A cysteine, the last residue in its chain, lies at one edge of a site built from a short strand, helices and loops. The target is a DJ-1/PfpI family protein from Entomospira, possibly a single domain of it.

Target sequence: MKYVAILLAEGFEEVEALLPCDFLRRAEIVTKLVSISEDLLVKGAHDITVQADMHLSEVQVADLLGVIVPGGMPGTKHLAENLAVIRLLNDAHAQGKIVGAICASPAIVMPKTNFFAEKTFTCTPSQRDLLADKKYYIEAPVVIDGKVITSRGPGTTAHFTHAIIQELKSKEIADALFTRALFHLEEC

The starting design, a 66-residue minibinder: MDEDDLPKEVNVDVREVDGEPVYYASAPFGGSKNVRVYLALTKEEYEELSRDKEKFRELYEERRRR

Modelled complex:
């Protein structure tokens, strides 16, 4: 059974993890919350504790449809410092899996991978202002470059998730799902 | 991607970053005007798309396979 993995570190951004989890599951995409630590209970940046479905050590890249890297502080720092996370992202991309990153993660986590250096991307404004090189930075709600999808923060998470569902299913399925859920993304 | 509207909505652009040209193409992705696919282009790809925006879909699908 193939699934999308959403990586949870202590201090993750709750909207950026849970909105994609909810909507991917509505789209009938198997979606797993994955703790990067020994504890399945993961406390978000705004004190919402979530029980992950599995540990990072249990993830097999062959079973993935994609990997989602939420933002949040200190969550993005913990993700960037975890060599198993970086290895997973490299392997997932090498095997043609979707890699999504949002908020601070495109600026903090993704540069540690072996595939991101020449991808166009976006990120949260506070991290944009710290970029040493803006050559591939795009000021847009969602940026898609190949299998890599990036976005900016809690307020763009719905657009980010829609793009992922469109890649994994179809535009028609993604549009219908978000309309039924009362999102009108075209009007934003 | 809506194929009927795609060529009309493809933007092909160049920016100067640190004194060097960087070439981009973008197009709407799905039903939202706020979401666009972006592709960094070689100069050859930029010239080809500038002449024929219909080539964007082929390039996008090729890039997805990488």
């Amino acid at each position: 059974m193939k699934y999308v993995a959403i990586l949870l570190a202590e201090g993750f951004e709750e909207v950026e993890a849970l909105l994609p989890c909810d909507f991917l599951r509505r789209a009938e995409i198997v979606t797993k919350l994955v703790s990067i630590s020994e504890d399945l209970l993961v406390k978000g940046a705004h004190d919402i504790t979530v029980q992950a479905d599995m540990h990072l050590s249990e993830v097999q890249v062959a079973d993935l449809l994609g990997v989602i890297v939420p933002g949040g502080m200190p969550g993005t720092k913990h993700l960037a410092e975890n060599l198993a996370v970086i290895r997973l992202l490299n392997d997932a991309h090498a095997q043609g899996k979707i890699v999504g990153a949002i908020c601070a993660s495109p600026a903090i986590v993704m540069p540690k991978t072996n595939f991101f250096a020449e991808k166009t991307f976006t990120c949260t404004p506070s991290q944009r202002d710290l970029l040493a090189d803006k050559k591939y930075y795009i000021e847009a709600p969602v940026v898609i470059d190949g299998k890599v999808i990036t976005s900016r923060g809690p307020g763009t998470t719905a657009h980010f998730t829609h793009a992922i569902i469109q890649e994994l299913k179809s535009k028609e399925i993604a549009d219908a799902l978000f309309t039924r859920a009362l999102f009108h993304l075209e009007e934003c | 991607m809506d194929e009927d509207d795609l060529p009309k909505e493809v933007n092909v652009d160049v920016r100067e970053v640190d004194g060097e040209p960087v070439y981009y193409a973008s197009a709407p992705f799905g039903g939202s005007k706020n979401v666009r696919v972006y592709l960094a282009l070689t100069k050859e790809e930029y010239e080809e798309l500038s002449r024929d925006k219909e080539k964007f879909r082929e390039l996008y699908e090729e890039r997805r396979r990488r």

None of these binders has been made or tested, so every structure and outcome is a prediction. Mutations are always in the binder, and residues numbered above 66 belong to the target. The starting design is the first running best.

## Positions 17, 22 and 63

What follows from V to E at position 17 and V to L at position 22, on the first two strands, with R to Y at position 63 in the second helix?

The mutant ranks lower. Neither it nor the starting design has a reliable placement on the target, so contacts cannot explain the drop.

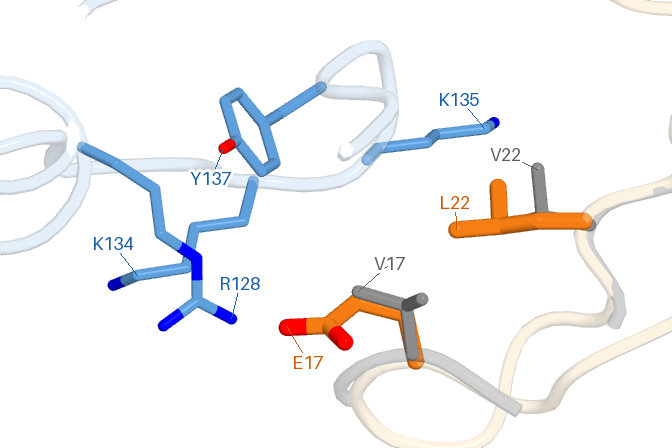
V to E at position 17 and V to L at position 22 near target K135 and Y137, with the old binder overlaid on the new pose (old side chains gray, new orange, target blue). Here and below, any dashes link polar atoms that lie close in one sampled model; only those that persist from model to model count as bonds in the text.

## Positions 38 and 40

Does it matter if the third strand takes Y to A at position 38 and A to Y at position 40?

The ranking is about the same, and the running best stays. The aromatic ring shifts two places along the strand, but the pose remains uncertain.

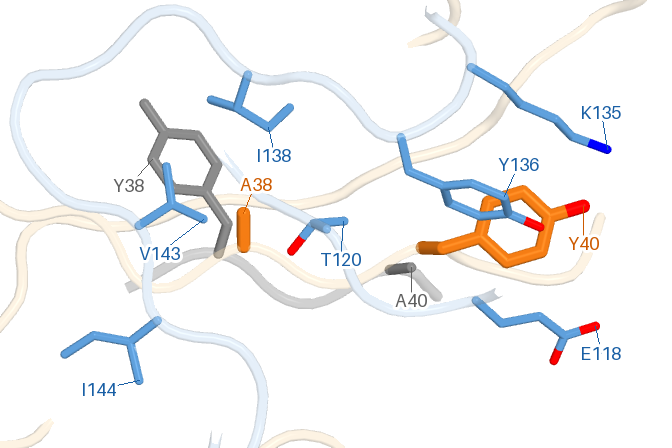
Y to A at position 38 and A to Y at position 40, with target T120, Y136 and I138.

## Positions 15, 37 and 38

How do the strand mutations R to L at position 15, V to Q at position 37 and Y to H at position 38 fare?

They are predicted to weaken binding. With no dependable pose before or after, the cause is unclear.

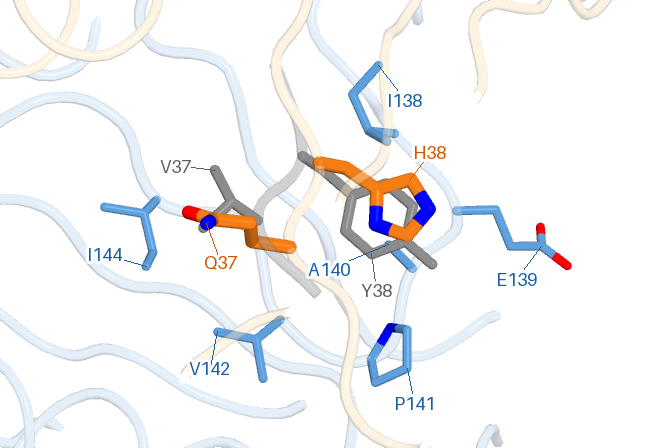
V to Q at position 37 and Y to H at position 38 near target I138 and I144, with the old binder overlaid on the new pose.

## Positions 32, 34 and 38

What about S to T at position 32 and N to Q at position 34, both in a loop, with Y to R at position 38?

This mutant ranks lower. All three side chains grow or gain charge, but the placement is too uncertain to say which matters.

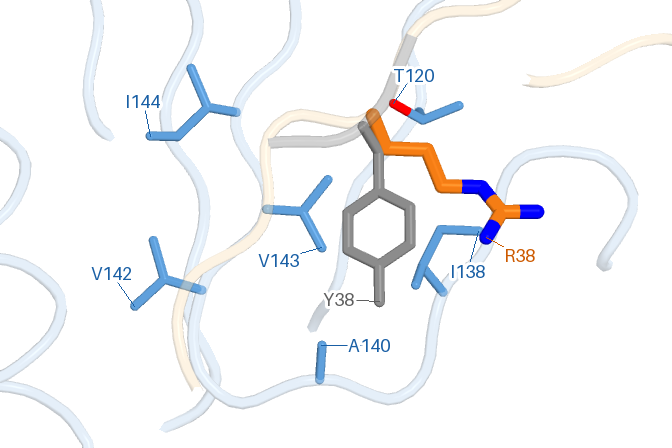
Y to R at position 38, with target T120, I138 and V143.

## Positions 5, 32 and 35

What comes of D to E at position 5 and S to N at position 32, in loops, with V to A at position 35 on the third strand?

Together they are predicted to strengthen binding greatly, and the mutant becomes the running best. A credible pose appears, with N32 hydrogen-bonding to H162 and Q166, and A35 resting against V142. E5 makes no lasting contact. A small alanine may let the strands draw close, though no mutation is tested alone.

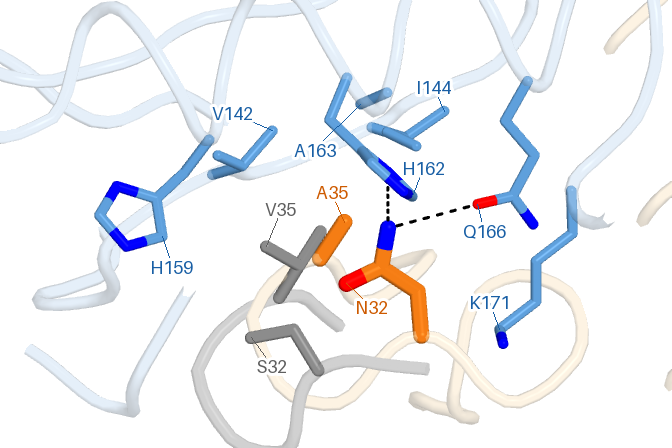
S to N at position 32 and V to A at position 35, with target V142, H162 and Q166.

## Positions 15 and 32

How does the design respond to R to S at position 15 and N to W at position 32?

It ranks far lower. R15 had hydrogen-bonded to the backbone of Y137, and N32 to H162 and Q166; now the pose is unreliable. Serine probably lacks the reach, and tryptophan may be too bulky for the loop's polar surroundings.

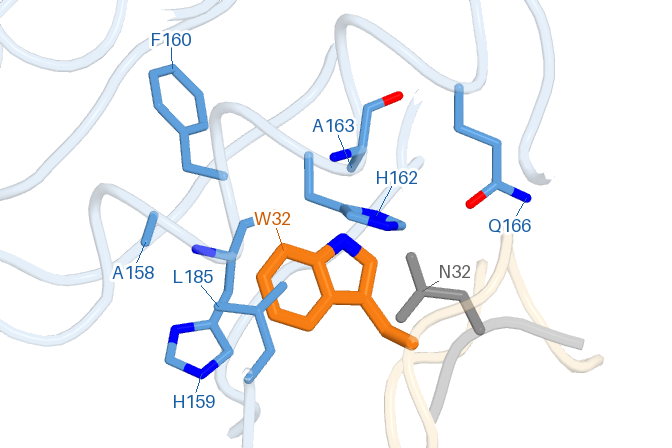
N to W at position 32 near target H162 and Q166, with the mutant overlaid on the earlier pose.

## Positions 32, 36 and 37

What is the effect of N to L at position 32, R to Q at position 36 and V to S at position 37?

The trio is predicted to weaken binding sharply, leaving no convincing pose. Leucine cannot replace N32's side-chain hydrogen bonds, and serine offers little of the nonpolar surface that V37 set against I144. R36 had paired its backbone with V142 and I144, which glutamine could also do in principle.

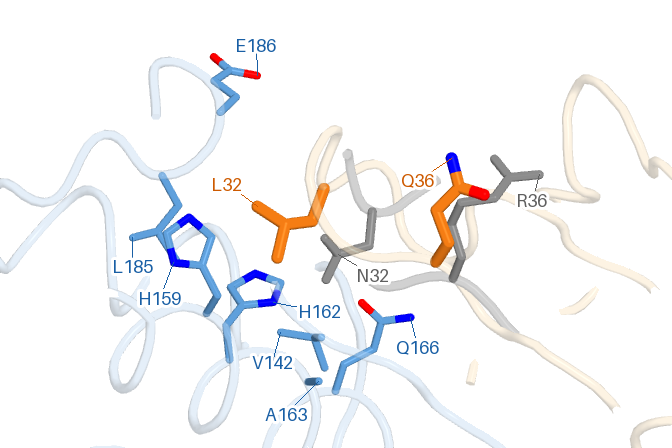
N to L at position 32 and R to Q at position 36, with target V142, H162 and Q166.

## Positions 30, 38 and 39

Where do G to K at loop position 30, Y to Q at position 38 and L to H at position 39 leave the design?

It ranks far higher and takes over as the running best. L39 only grazed D145, whereas H39 lies against it and forms a hydrogen bond, a plausible gain beside an acidic residue. K30 bonds through its backbone to Q166, which G30 merely brushed. Q38 keeps the tyrosine's backbone bonds to T120 and I144 and its packing with T120 and I138, but gives up V143. Elsewhere, R36 gains contact with I138 and F29 loses A163. The credit cannot be divided among the mutations.

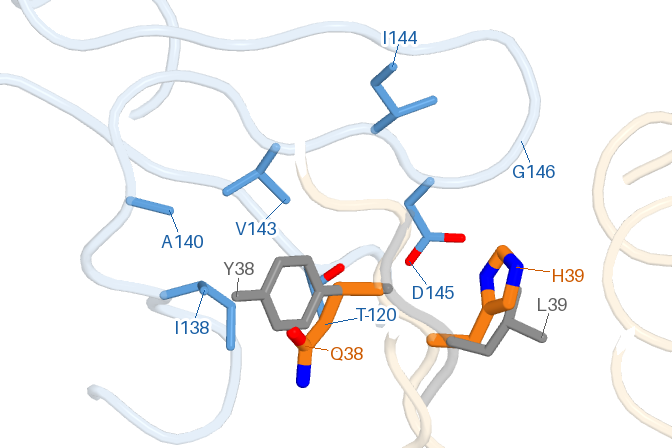
Y to Q at position 38 and L to H at position 39, with target T120, I138 and D145.

## Positions 27, 38 and 40

What happens with A to K at position 27 on the second strand, Q to Y at position 38 and A to W at position 40?

The mutant falls far below the running best, and its placement becomes doubtful. A27 had no consistent contact, while A40 sat against Y136, where tryptophan may not fit. Tyrosine at 38 has been accommodated in an earlier pose, so it is an unlikely sole cause of losing this one.

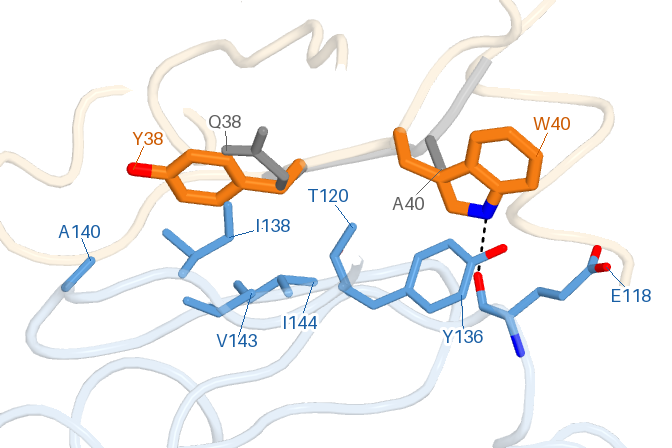
Q to Y at position 38 and A to W at position 40, with target T120, Y136 and I138.

## Positions 24 and 28

How does the second strand take Y to F at position 24 and P to Y at position 28?

The pair is predicted to strengthen binding and is carried into the running best. Y24 touched T120 and I138 and hydrogen-bonded to the K135 backbone. Lacking the hydroxyl, F24 nestles against T120 and Y136, perhaps a better nonpolar fit. Neither residue at 28 holds a contact, yet the adjoining loop rearranges. K30 gains a backbone bond to K171 and N34 meets P141, while F29 loses I144, E167 and its backbone bond to Q166.

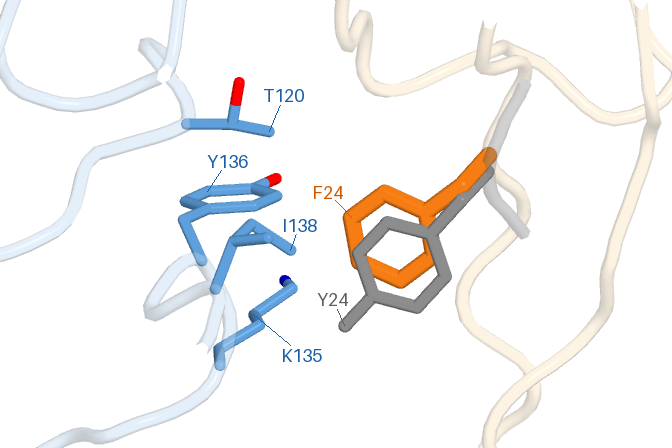
Y to F at position 24, with target T120, K135, Y136 and I138.

## Positions 4, 35 and 64

What results from D to T at loop position 4, A to D at position 35 and R to N at position 64 in the second helix?

The ranking drops steeply, and no trustworthy pose remains. D4 only skimmed K171. Aspartate puts a charge where A35 met nonpolar V142, which is probably costly. R64 lay against G146 and K147, despite the lysine's like charge, and formed a salt bridge with E167 that asparagine cannot make.

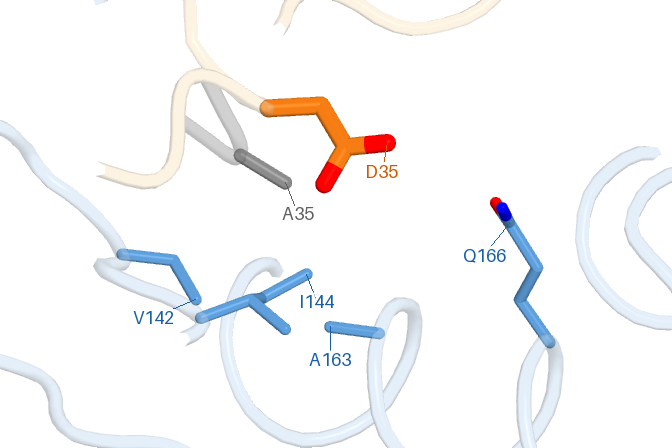
A to D at position 35 near target V142 and I144, with the mutant overlaid on the earlier pose.

## Positions 15, 35 and 38

How does R to L at position 15 combine with A to V at position 35 and Q to Y at position 38?

The combination is predicted to weaken binding greatly. L15 loses the arginine's hydrogen bonds to the backbone of K134, K135 and Y137. V35 adds I144 and A163 to its contacts, Y38 adds V143, and R63 gains a salt bridge with D145. However, F24 leaves Y136, and R36 leaves I138 and A140. The added contacts apparently fail to repay these losses.

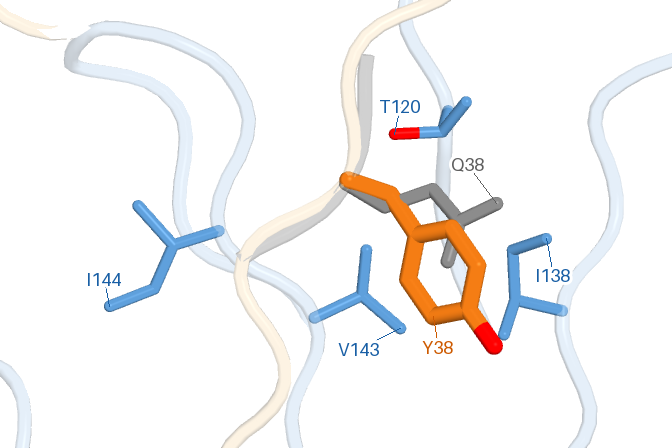
Q to Y at position 38, with target T120, I138, V143 and I144.

## Positions 38 and 64

What do Q to N at position 38 and R to S at position 64 do?

They rank the mutant far lower. N38 keeps the glutamine's contacts, but S64 hardly reaches G146 and K147 and has no salt bridge to E167. That loss is the more visible explanation, though the shorter amide may contribute.

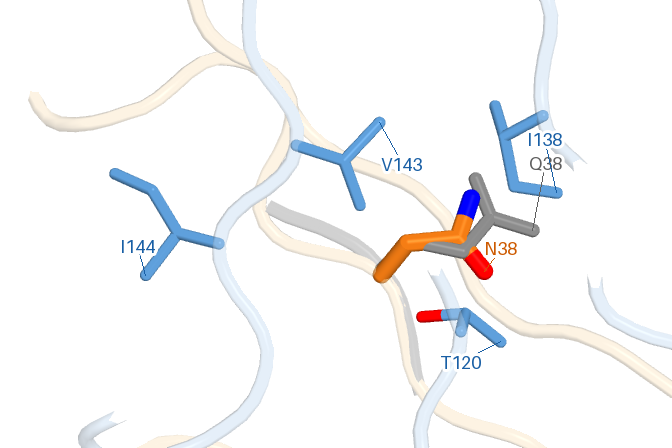
Q to N at position 38, with target T120, I138 and I144.

## Positions 30, 32 and 64

How does a mutant with K to R at position 30, N to Q at position 32 and R to L at position 64 compare?

Predicted binding is far weaker, and the pose is uncertain. K30 bonded to K171 through its backbone, and N32 by this stage only brushed H162 and Q166. Both changes are conservative, whereas leucine removes the charge that paired with E167, making it a likely contributor.

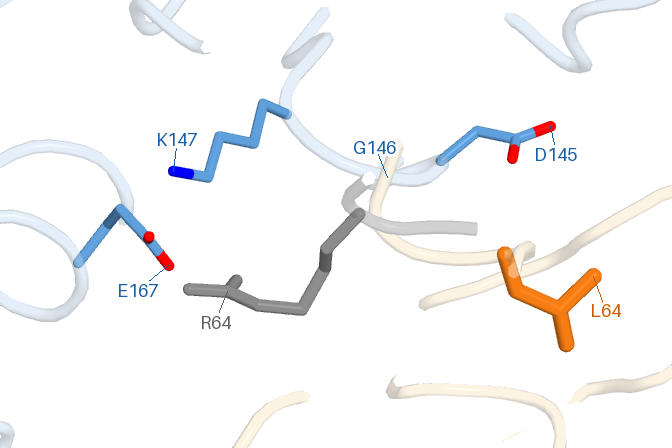
R to L at position 64 near target K147 and E167, with the mutant overlaid on the earlier pose.

## Positions 38 and 63

What follows from Q to I at position 38 and R to Y at position 63?

This mutant ranks far lower. I38 retains the backbone bonds and the packing with T120 and I138. R63 grazed K119 and G146, and Y63 grazes only G146. Such small differences do not explain the drop.

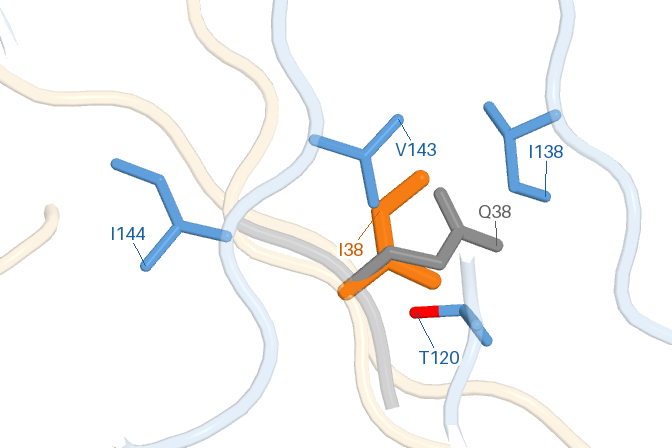
Q to I at position 38, with target T120, I138 and I144.

## The overall best

The best design carries E5, F24, Y28, K30, N32, A35, Q38 and H39. It ranks far above the start, and its interface is predicted with confidence.

Final sequence: MDEDELPKEVNVDVREVDGEPVYFASAYFKGNKNARVQHALTKEEYEELSRDKEKFRELYEERRRR

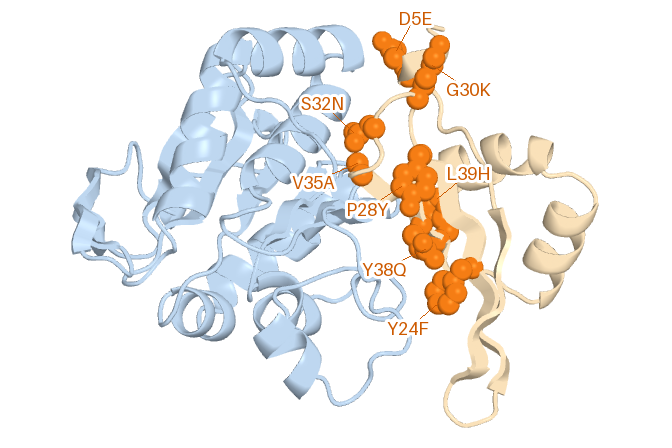
The final complex, with the target pale blue, the binder pale orange and side chains that differ from the start as orange spheres.

## What the target wants

The predictions favor a binder that pairs its backbone with the target strand at V142 and I144, here through N34, R36 and Q38. Along this stretch they favor small A35 against V142, nonpolar V37 against I144, glutamine at 38 beside T120 and I138, and a hydrogen-bonding H39 at D145. F24 and small A40 meet Y136, while N34 also bonds to the backbone of the target's tail at L185, E186 and C188.

Long, positive side chains are favored on the flanks, with R15 reaching the backbone of K134, K135 and Y137, and R64 pairing with E167. The models argue against replacing either arginine, enlarging N32 or A40, putting bulk or charge at 35, or exchanging Q38 for tyrosine, asparagine or isoleucine. Every mutant changes several positions at once, so each preference remains an inference.